# Reading the interface between a minibinder and ubiquitin-conjugating enzyme E2 G2

The target is ubiquitin-conjugating enzyme E2 G2, which helps tag proteins for degradation. The site covers an exposed face of its beta sheet, along with neighboring loops and helices.

Target sequence: MAEYKQLTLNPPEGIVAGPMNEENFFEWEALIMGPEDTCFEFGVFPAILSFPLDYPLSPPKMRFTCEMFHPNIYPDGRVCISILHAPGDDPMGYESSAERWSPVQSVEKILLSVVSMLAEPNDESGANVDASKMWRDDREQFYRIAKQTVQKSLGL

Starting sequence of the 84-residue minibinder: SSRAEILETLVIRIKSTIRYLRRGKISRTLSERAKEALEKELEKYGEDPSPEERKLFERFKRLRDELNELIEAKEREEAAAARR

The two are predicted to dock like this:
């Protein structure tokens, strides 16, 4: 409840988020705007956050509902970054310095981490194998395909 | 980045919001939140517009009105379904 009011009054730049309806605070929608000066700029990316019954002990799950081409986003849209995993839940072998989920984290922090992920892709999680390989081996083609995927997300 | 480039970005974003709502990819509520956020950003750049900037403001306002009409239509559909 408090996080919803804070996001409504003082939304972070490029982020719009909140519950889908006032009857179910365990399902949120978000729109993530692509960061400027990146291959995702001008993009508008819808996503869903699903909160577990034991939130904030366990993190929410986040999934983009549009096509994304990014090393840390599965082809089905699921977001795979360290803040969405508790310290004992490390399926991708994140570095020990990577920030993990804890009950003091917030939805705002998750969303800002997602924006940071879009601005600075990395190949640590290989959630999208093709995107990860291309990020490592052919950065120019990565940018071309990411930009094409952004245009598809705009309904072009 | 110039004010005109920022205004063009706002036009692109509100167009995308309209398309998503029409396709049922986002809720009416999320589209209202997006509209309000984009209007708030537009207000930051309203002082002494050039002729180019004025055209972009007018384009944004037409799209904002289109989005409002679409939101109202969705709201009426939801109200009618709830009565059944």
């Amino acid at each position: 409840m408090a996080e919803y009011k804070q996001l409504t009054l003082n939304p972070p730049e490029g982020i719009v988020a909140g519950p889908m309806n006032e009857e179910n605070f365990f399902e949120w929608e978000a729109l993530i705007m692509g960061p400027e000066d990146t291959c995702f700029e001008f993009g508008v990316f819808p996503a869903i956050l699903s909160f577990p019954l034991d939130y904030p002990l366990s993190p929410p799950k986040m999934r983009f509902t549009c096509e994304m081409f990014h090393p840390n986003i599965y082809p089905d849209g699921r977001v795979c970054i360290s803040i969405l995993h508790a310290p004992g839940d490390d399926p991708m072998g994140y570095e020990s310095s990577a920030e993990r989920w804890s009950p003091v984290q917030s939805v705002e922090k998750i969303l800002l981490s997602v924006v940071s992920m879009l601005a600075e892709p990395n190949d640590e999680s290989g959630a999208n194998v093709d995107a990860s390989k291309m990020w490592r081996d052919d950065r120019e083609q990565f940018y071309r395909i990411a930009k094409q995927t952004v245009q598809k997300s705009l309904g072009l | 980045s110039s004010r005109a480039e920022i205004l063009e970005t706002l036009v692109i974003r509100i167009k995308s919001t309209i398309r998503y709502l029409r396709r049922g990819k986002i809720s009416r509520t999320l589209s209202e939140r997006a509209k309000e956020a984009l209007e708030k950003e537009l207000e930051k750049y309203g002082e002494d517009p050039s002729p180019e900037e004025r055209k972009l403001f007018e384009r944004f306002k037409r799209l904002r009105d289109e989005l409002n009409e679409l939101i109202e239509a969705k709201e009426r559909e939801e109200a009618a379904a709830a009565r059944r």

All structures and outcomes here are predictions from a model, and none has been checked by experiment.

At the start, the binder's first helix rests T9 on target F42, R13 on target M33 and V44, and Y20 on target V44 and P46. In the following loop, S27 hydrogen-bonds to target E29. The second helix sets L30 against target V16, E29, A30 and L31.

Each candidate is compared with the parent sequence, meaning the best design so far. Mutations always refer to the binder, and target residues are labelled as such.

## S16A, Y20A and L30E

After S16A, Y20A and L30E, how well does this binder bind?

Result: Probably far less well than before, so the parent sequence stays.

The candidate has no reliable modelled placement. The alanines remove side chains that lay against target V44, while glutamate brings a charge to a largely nonpolar patch beside the target's acidic E29. Any of these could contribute.

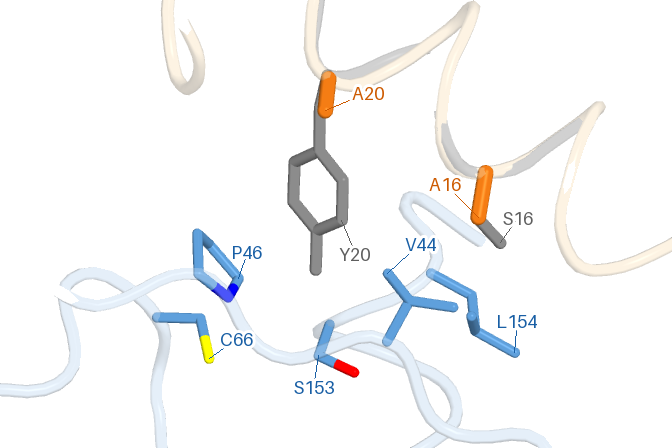
Y20A and S16A, overlaid on the parent's pose near target V44, P46 and S153, with old side chains gray, new ones orange and target residues blue. The close-ups each come from a single predicted structure, whose polar contacts are dashed; the text follows the consensus of the predictions, so the two can differ.

## I6K

If we introduce I6K, should we expect the binder to improve?

Result: Yes, improvement is expected, and I6K is carried forward.

In the first helix, I6 has no lasting contact with the target, whereas lysine forms a salt bridge with target E36. Binder R13 also gains a hydrogen bond to the backbone of target E41. A long, positive side chain appears to suit this acidic loop.

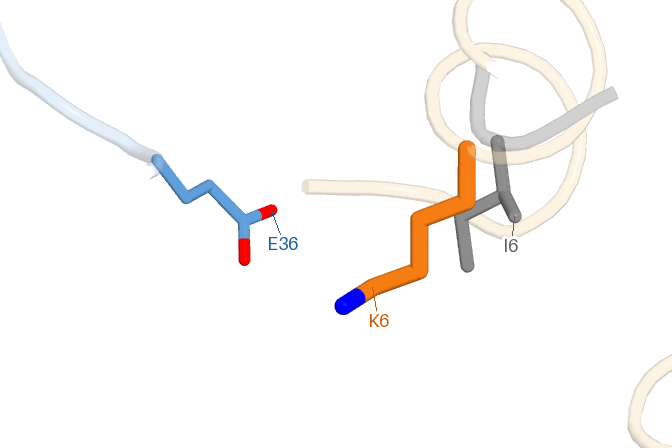
I6K beside target E36.

## K6E, T9Y and L30F

If the parent sequence acquires K6E, T9Y and L30F, which way does binding move?

Result: Probably nowhere, and the mutations are not kept.

K6E gives up the salt bridge, and binder R13 loses its hydrogen bonds to the target backbone. Meanwhile, Y9 adds contact with target M33 and a hydrogen bond to target E41, and F30 keeps leucine's partners while reaching target A17. Gains and losses may cancel.

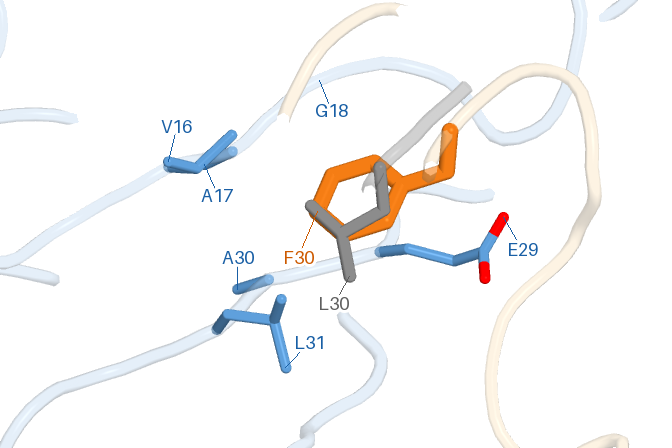
L30F among target V16, A17, E29 and L31.

## I12L, Y20F and R23H

Do I12L, Y20F and R23H give better affinity than the parent sequence has?

Result: No, predicted affinity is poorer, and the parent stands.

All three lie in the first helix. L12 still touches target L154 but loses target F42, and H23 drops a faint contact with target G155. F20 preserves the ring's packing but lacks the hydroxyl that bonds to the backbone of target V44, one plausible cost among several.

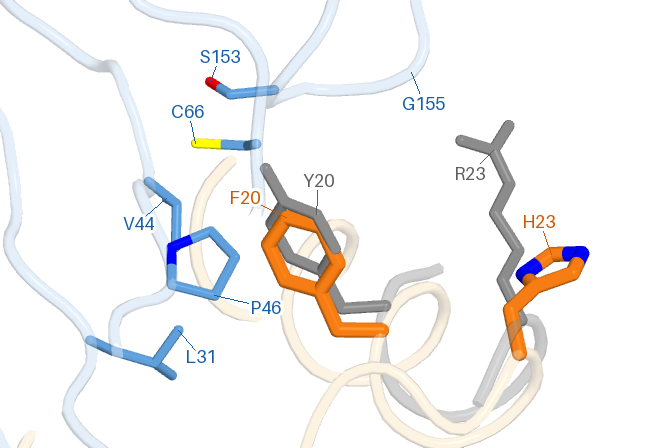
Y20F and R23H near target V44, P46, S153 and G155.

## E5H, T17V, Y20K and R84Q

With E5H, T17V, Y20K and R84Q in place, how well does the binder bind?

Result: Probably better than before, and all four enter the parent sequence.

Unlike E5, H5 engages the target, hydrogen-bonding to its E41 and resting on its F42. K20 keeps tyrosine's packing and bonds to the backbone of target V44 and S153, since lysine also offers a nonpolar stem with a donor at the tip. V17 only grazes target L31, and position 84 stays out of contact. The contacts point toward positions 5 and 20, though neither is changed alone.

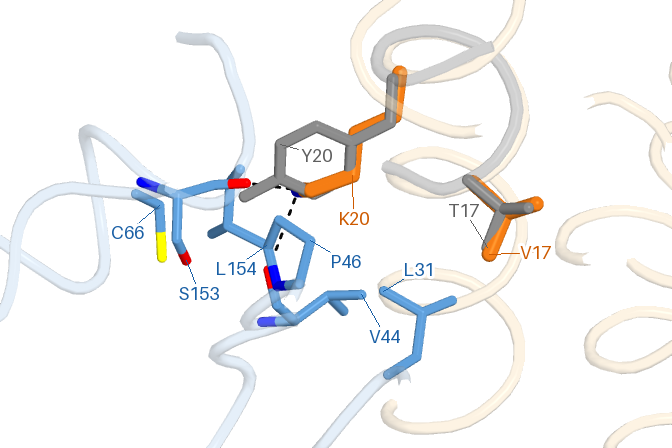
Y20K and T17V near target L31, V44, P46 and S153.

## I12M, S16V, K20Y and L30K

Should we expect I12M, S16V, K20Y and L30K to improve the binder?

Result: No, expect a steep decline, leaving the parent unchanged.

No dependable complex emerges. Tyrosine has already been accommodated at position 20, so suspicion falls elsewhere. L30K puts a charge on the nonpolar sheet, S16V removes a hydrogen bond to the backbone of target S153, and I12M reshapes a side chain lying against target F42 and L154.

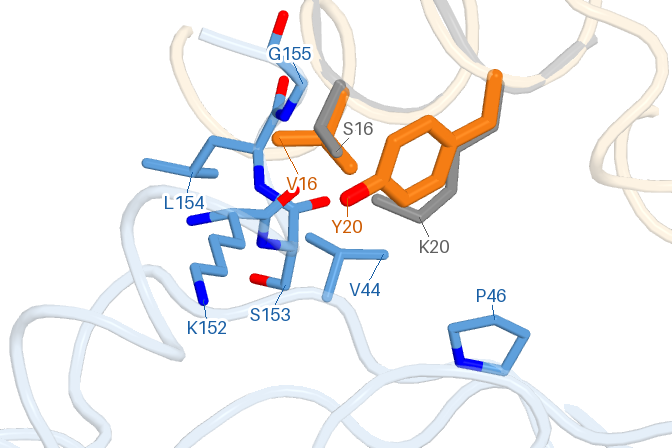
K20Y and S16V, overlaid on the parent's pose near target V44, P46, S153 and L154.

## S27R

Suppose the parent sequence acquires S27R: in which direction does binding move?

Result: Downward, most likely, so serine stays.

This loop serine uses its side chain to hydrogen-bond with target E29. Arginine instead lies against target M20 and E29, bonding through its backbone and forming no salt bridge. A small hydroxyl seems to fit here better than a long side chain, even one of complementary charge.

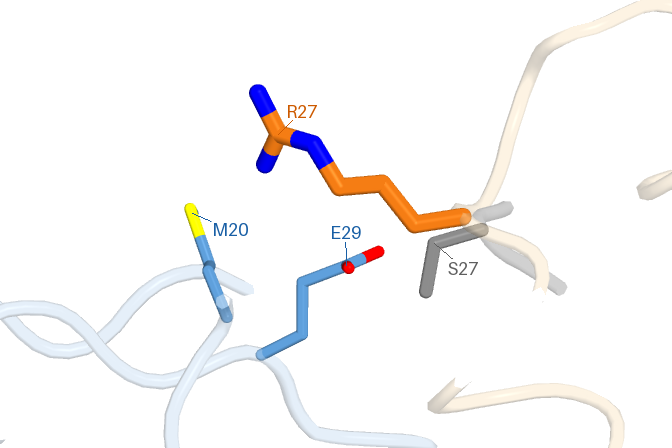
S27R beside target M20 and E29.

## T29R, A37N and K44R

Do T29R, A37N and K44R raise affinity above that of the parent sequence?

Result: No, computed affinity is lower, and the candidate is set aside.

Along the second helix, R29 only skims target M20 and E29, N37 sits more closely on target V16 than alanine does, and R44 turns a faint contact with target E13 into a salt bridge. These contacts do not explain the decline.

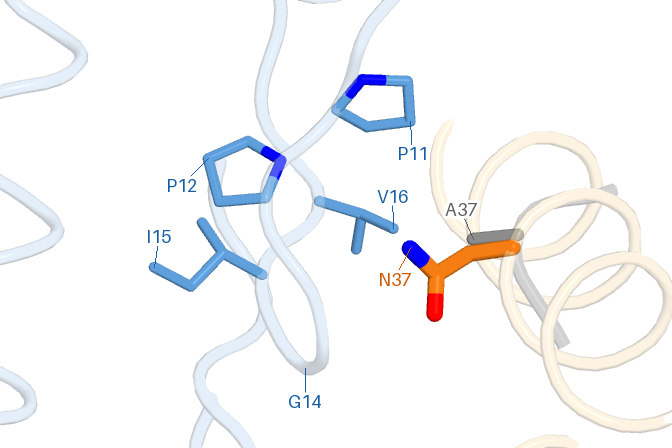
A37N near target P12, G14, I15 and V16.

## R19V

After R19V, how well does this binder bind?

Result: Probably about as well as before, and R19 is retained.

In the first helix, arginine's hydrogen bond to the backbone of target L154 gives way to valine's packing on target G155. Binder S16 picks up a bond to that backbone and binder K15 meets target L156, which may compensate.

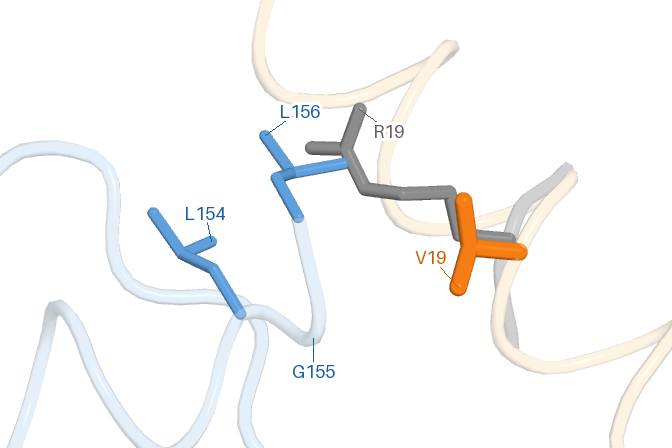
R19V beside target L154, G155 and L156.

## K6S, A34M, A37Q and E41N

If we introduce K6S, A34M, A37Q and E41N, is improvement likely?

Result: No, expect a decline, so none is adopted.

On the second helix, M34 packs more fully than alanine against target V16, L31 and M33. Q37 bonds to the backbone of target P12, G14 and I15, and N41 removes a negative charge near target E13. However, S6 cannot make the salt bridge to target E36, and binder K20 loses its packing on target V44. Such losses may outweigh the additions.

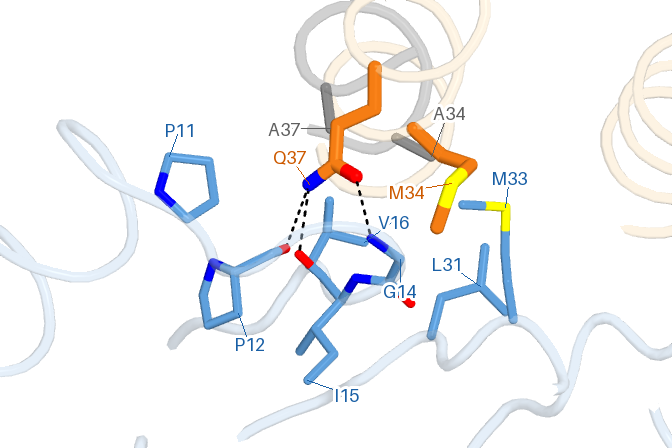
A37Q and A34M near target P12, V16, L31 and M33.

## R13L, K20I, L30Y and E41Y

If the parent sequence takes on R13L, K20I, L30Y and E41Y, where does binding go?

Result: Sharply downward, most likely, and the parent stands.

The binder cannot be placed with confidence. L13 and I20 lack the donors with which arginine and lysine reach the target backbone, and Y30 may force a hydroxyl into a nonpolar patch. The effect of replacing binder E41, near target E13, cannot be separated from these.

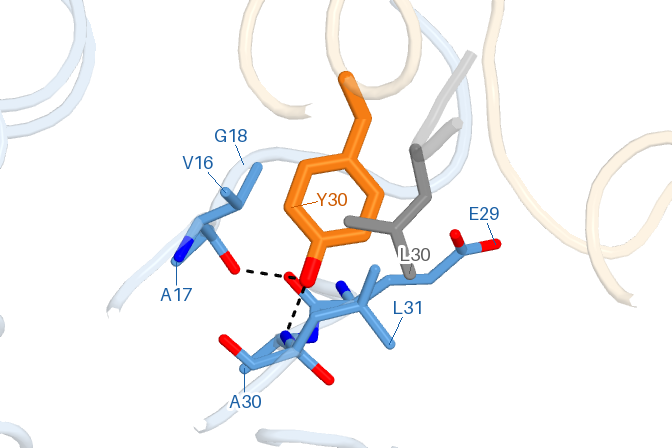
L30Y with target V16, E29, A30 and L31.

## R13N, K20T, L30N and E41K

Do R13N, K20T, L30N and E41K give better affinity than the parent sequence has?

Result: No, predicted affinity is far poorer, and all four are dropped.

N13 loses target M33 and G34, while T20 keeps only target P46. N30 bonds to the backbone of target G18 but leaves target V16, A30 and L31. K41 does form a salt bridge with target E13, apparently too little to offset the thinner packing at the center.

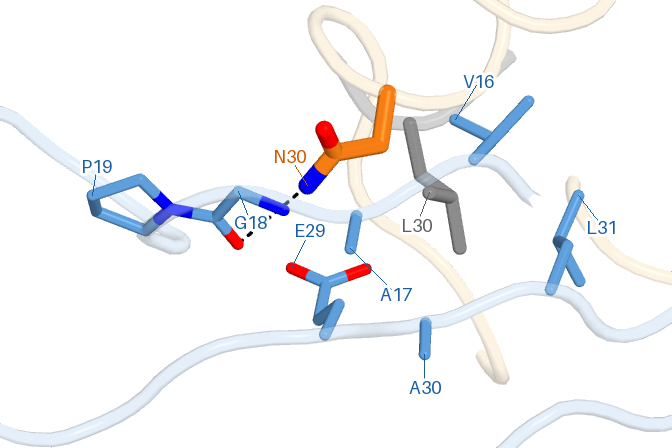
L30N near target V16, G18, E29 and L31.

## K20Y, L30I and R33L

After K20Y, L30I and R33L, how well does the binder bind?

Result: Probably better than before, making this the new parent sequence.

I30 stays on the sheet, exchanging target A30 for A17. L33 gives up arginine's bond to the backbone of target P19 and rests on target T8 and V16. Y20 keeps the bond to target V44, though not to S153, and binder S27 regains a backbone hydrogen bond to target E29. A better nonpolar fit along the second helix is a reasonable inference.

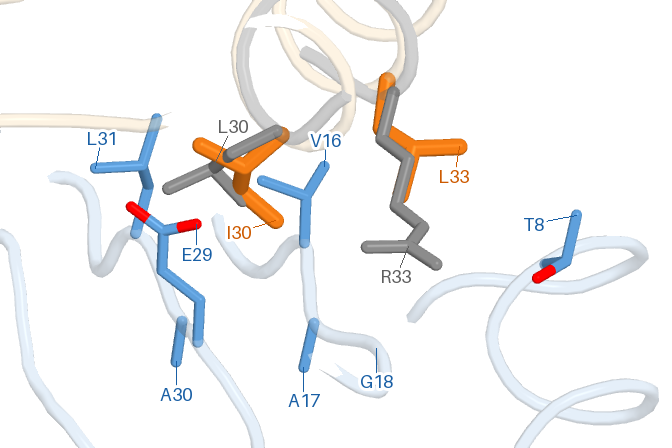
L30I and R33L against target T8, V16, A17 and L31.

## H5R, T9M, I30L and E41H

Should we expect improvement from H5R, T9M, I30L and E41H?

Result: No, a decline is expected, and the parent is kept.

R5 trades histidine's packing on target F42 for salt bridges with target E36, D37 and E41. M9 adds contact with target E41, and H41 relieves the like-charge pairing with target E13. L30 shifts back from target A17 to A30. Much of this looks favorable, so the cause is unclear.

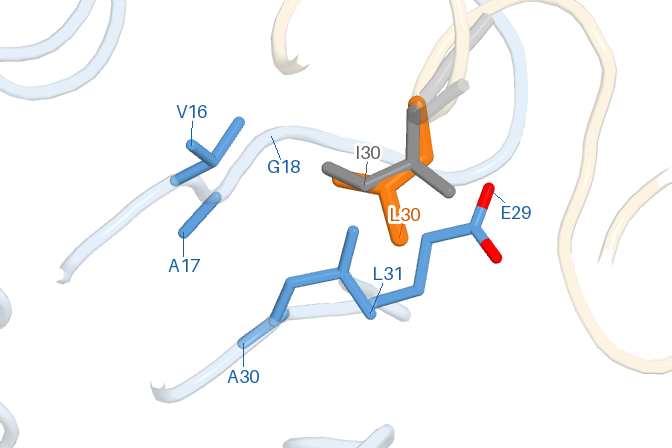
I30L among target V16, A17, A30 and L31.

## R13Q, K15R and A37N

Suppose the parent sequence gains R13Q, K15R and A37N: which way does binding move?

Result: It probably stays flat, and the parent remains.

Q13 loses arginine's bonds to the target backbone but keeps target M33 and V44 and adds F42. N37 bonds to the backbone of target P12, and position 15 stays out of contact. Binder K6 still touches target E36, without the salt bridge. Preserved packing at position 13 may help the binder absorb these exchanges.

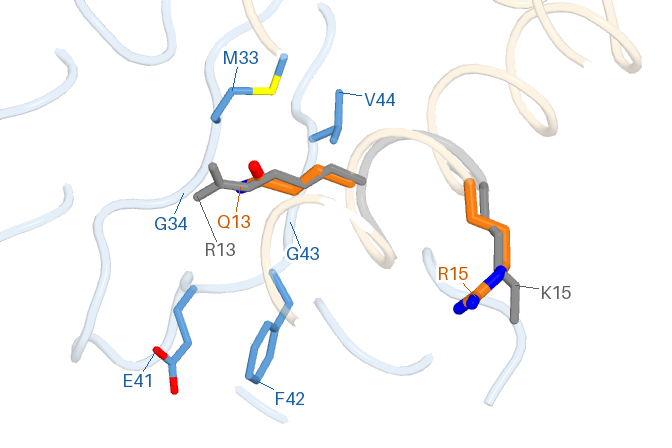
R13Q and K15R with target M33, G34, F42 and V44.

## K40R

Does K40R give better affinity than the parent sequence has?

Result: No, modelled affinity is about equal, so lysine stays.

On the second helix, K40 has no persistent partner, and arginine merely brushes target P11. Keeping the same charge at the interface's edge seems to change little.

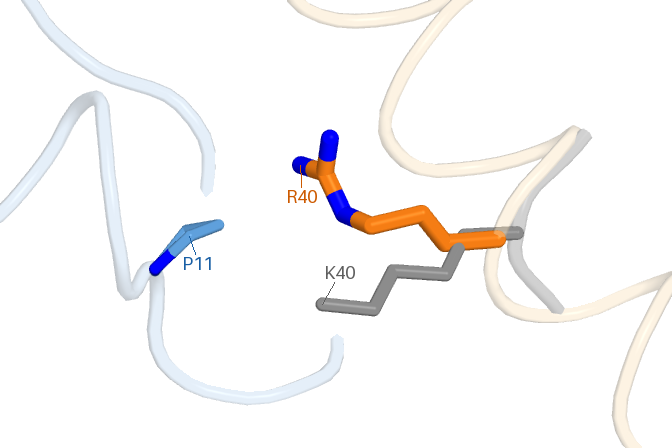
K40R near target P11.

## Y20F, L33M and L38E

After Y20F, L33M and L38E, how well does this binder bind?

Result: Probably less well than before, and the mutations are not kept.

F20 again loses the hydrogen bond to target V44. M33 exchanges target T8 for A17, and E38 puts a charge where leucine lightly touched target M33. The binder also loses K6's salt bridge and R13's bond to target G34, so the cost may be shared.

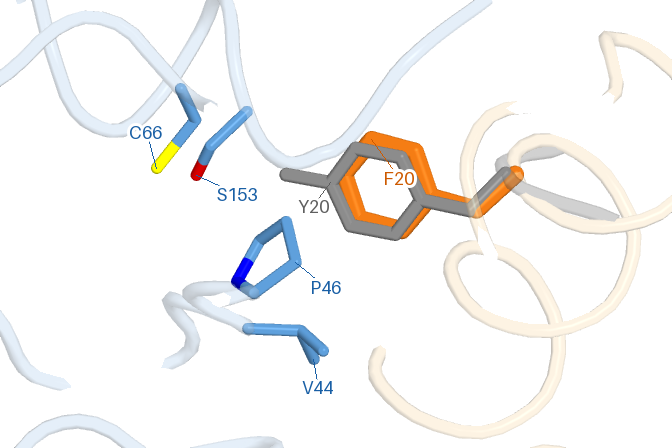
Y20F near target V44, P46 and S153.

## The resulting design

The best design is the candidate made with K20Y, L30I and R33L, which is predicted to be far better than the start. Its net mutations are E5H, I6K, T17V, L30I, R33L and R84Q, since position 20 returns to tyrosine.

Final sequence: SSRAHKLETLVIRIKSVIRYLRRGKISRTISELAKEALEKELEKYGEDPSPEERKLFERFKRLRDELNELIEAKEREEAAAARQ

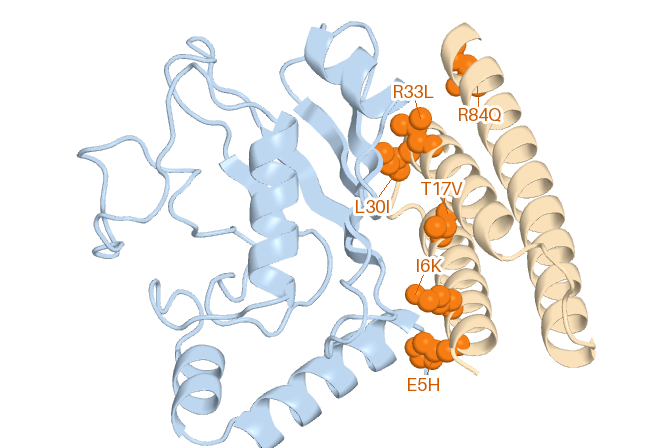
The whole final complex, with the target pale blue, the binder pale orange and side chains that differ from the start as orange spheres.

## What this target wants from a binder

The predictions favor a nonpolar side chain at binder position 30, over target V16 and L31. Isoleucine, with leucine at 33, appears in the best design, while leucine and phenylalanine also seem acceptable at 30. At position 20, they favor tyrosine or lysine, which can both pack on target V44 and P46 and donate a hydrogen bond to the backbone. Position 13 appears to need enough reach to cover target M33 and V44, as arginine and glutamine do. These preferences are inferred from grouped mutations, as is the value of binder H5 and I12 on target F42.

Single mutations give clearer support for lysine at 6, facing target E36, and for serine over arginine at 27, facing target E29. Positions 19 and 40 tolerate the substitutions tried.

The predictions argue against charged or polar groups at 30 and against losing the donor at 20, since every candidate with either change declines. Added salt bridges are no guarantee of better predicted binding, and they seem unable to replace packing on the central sheet.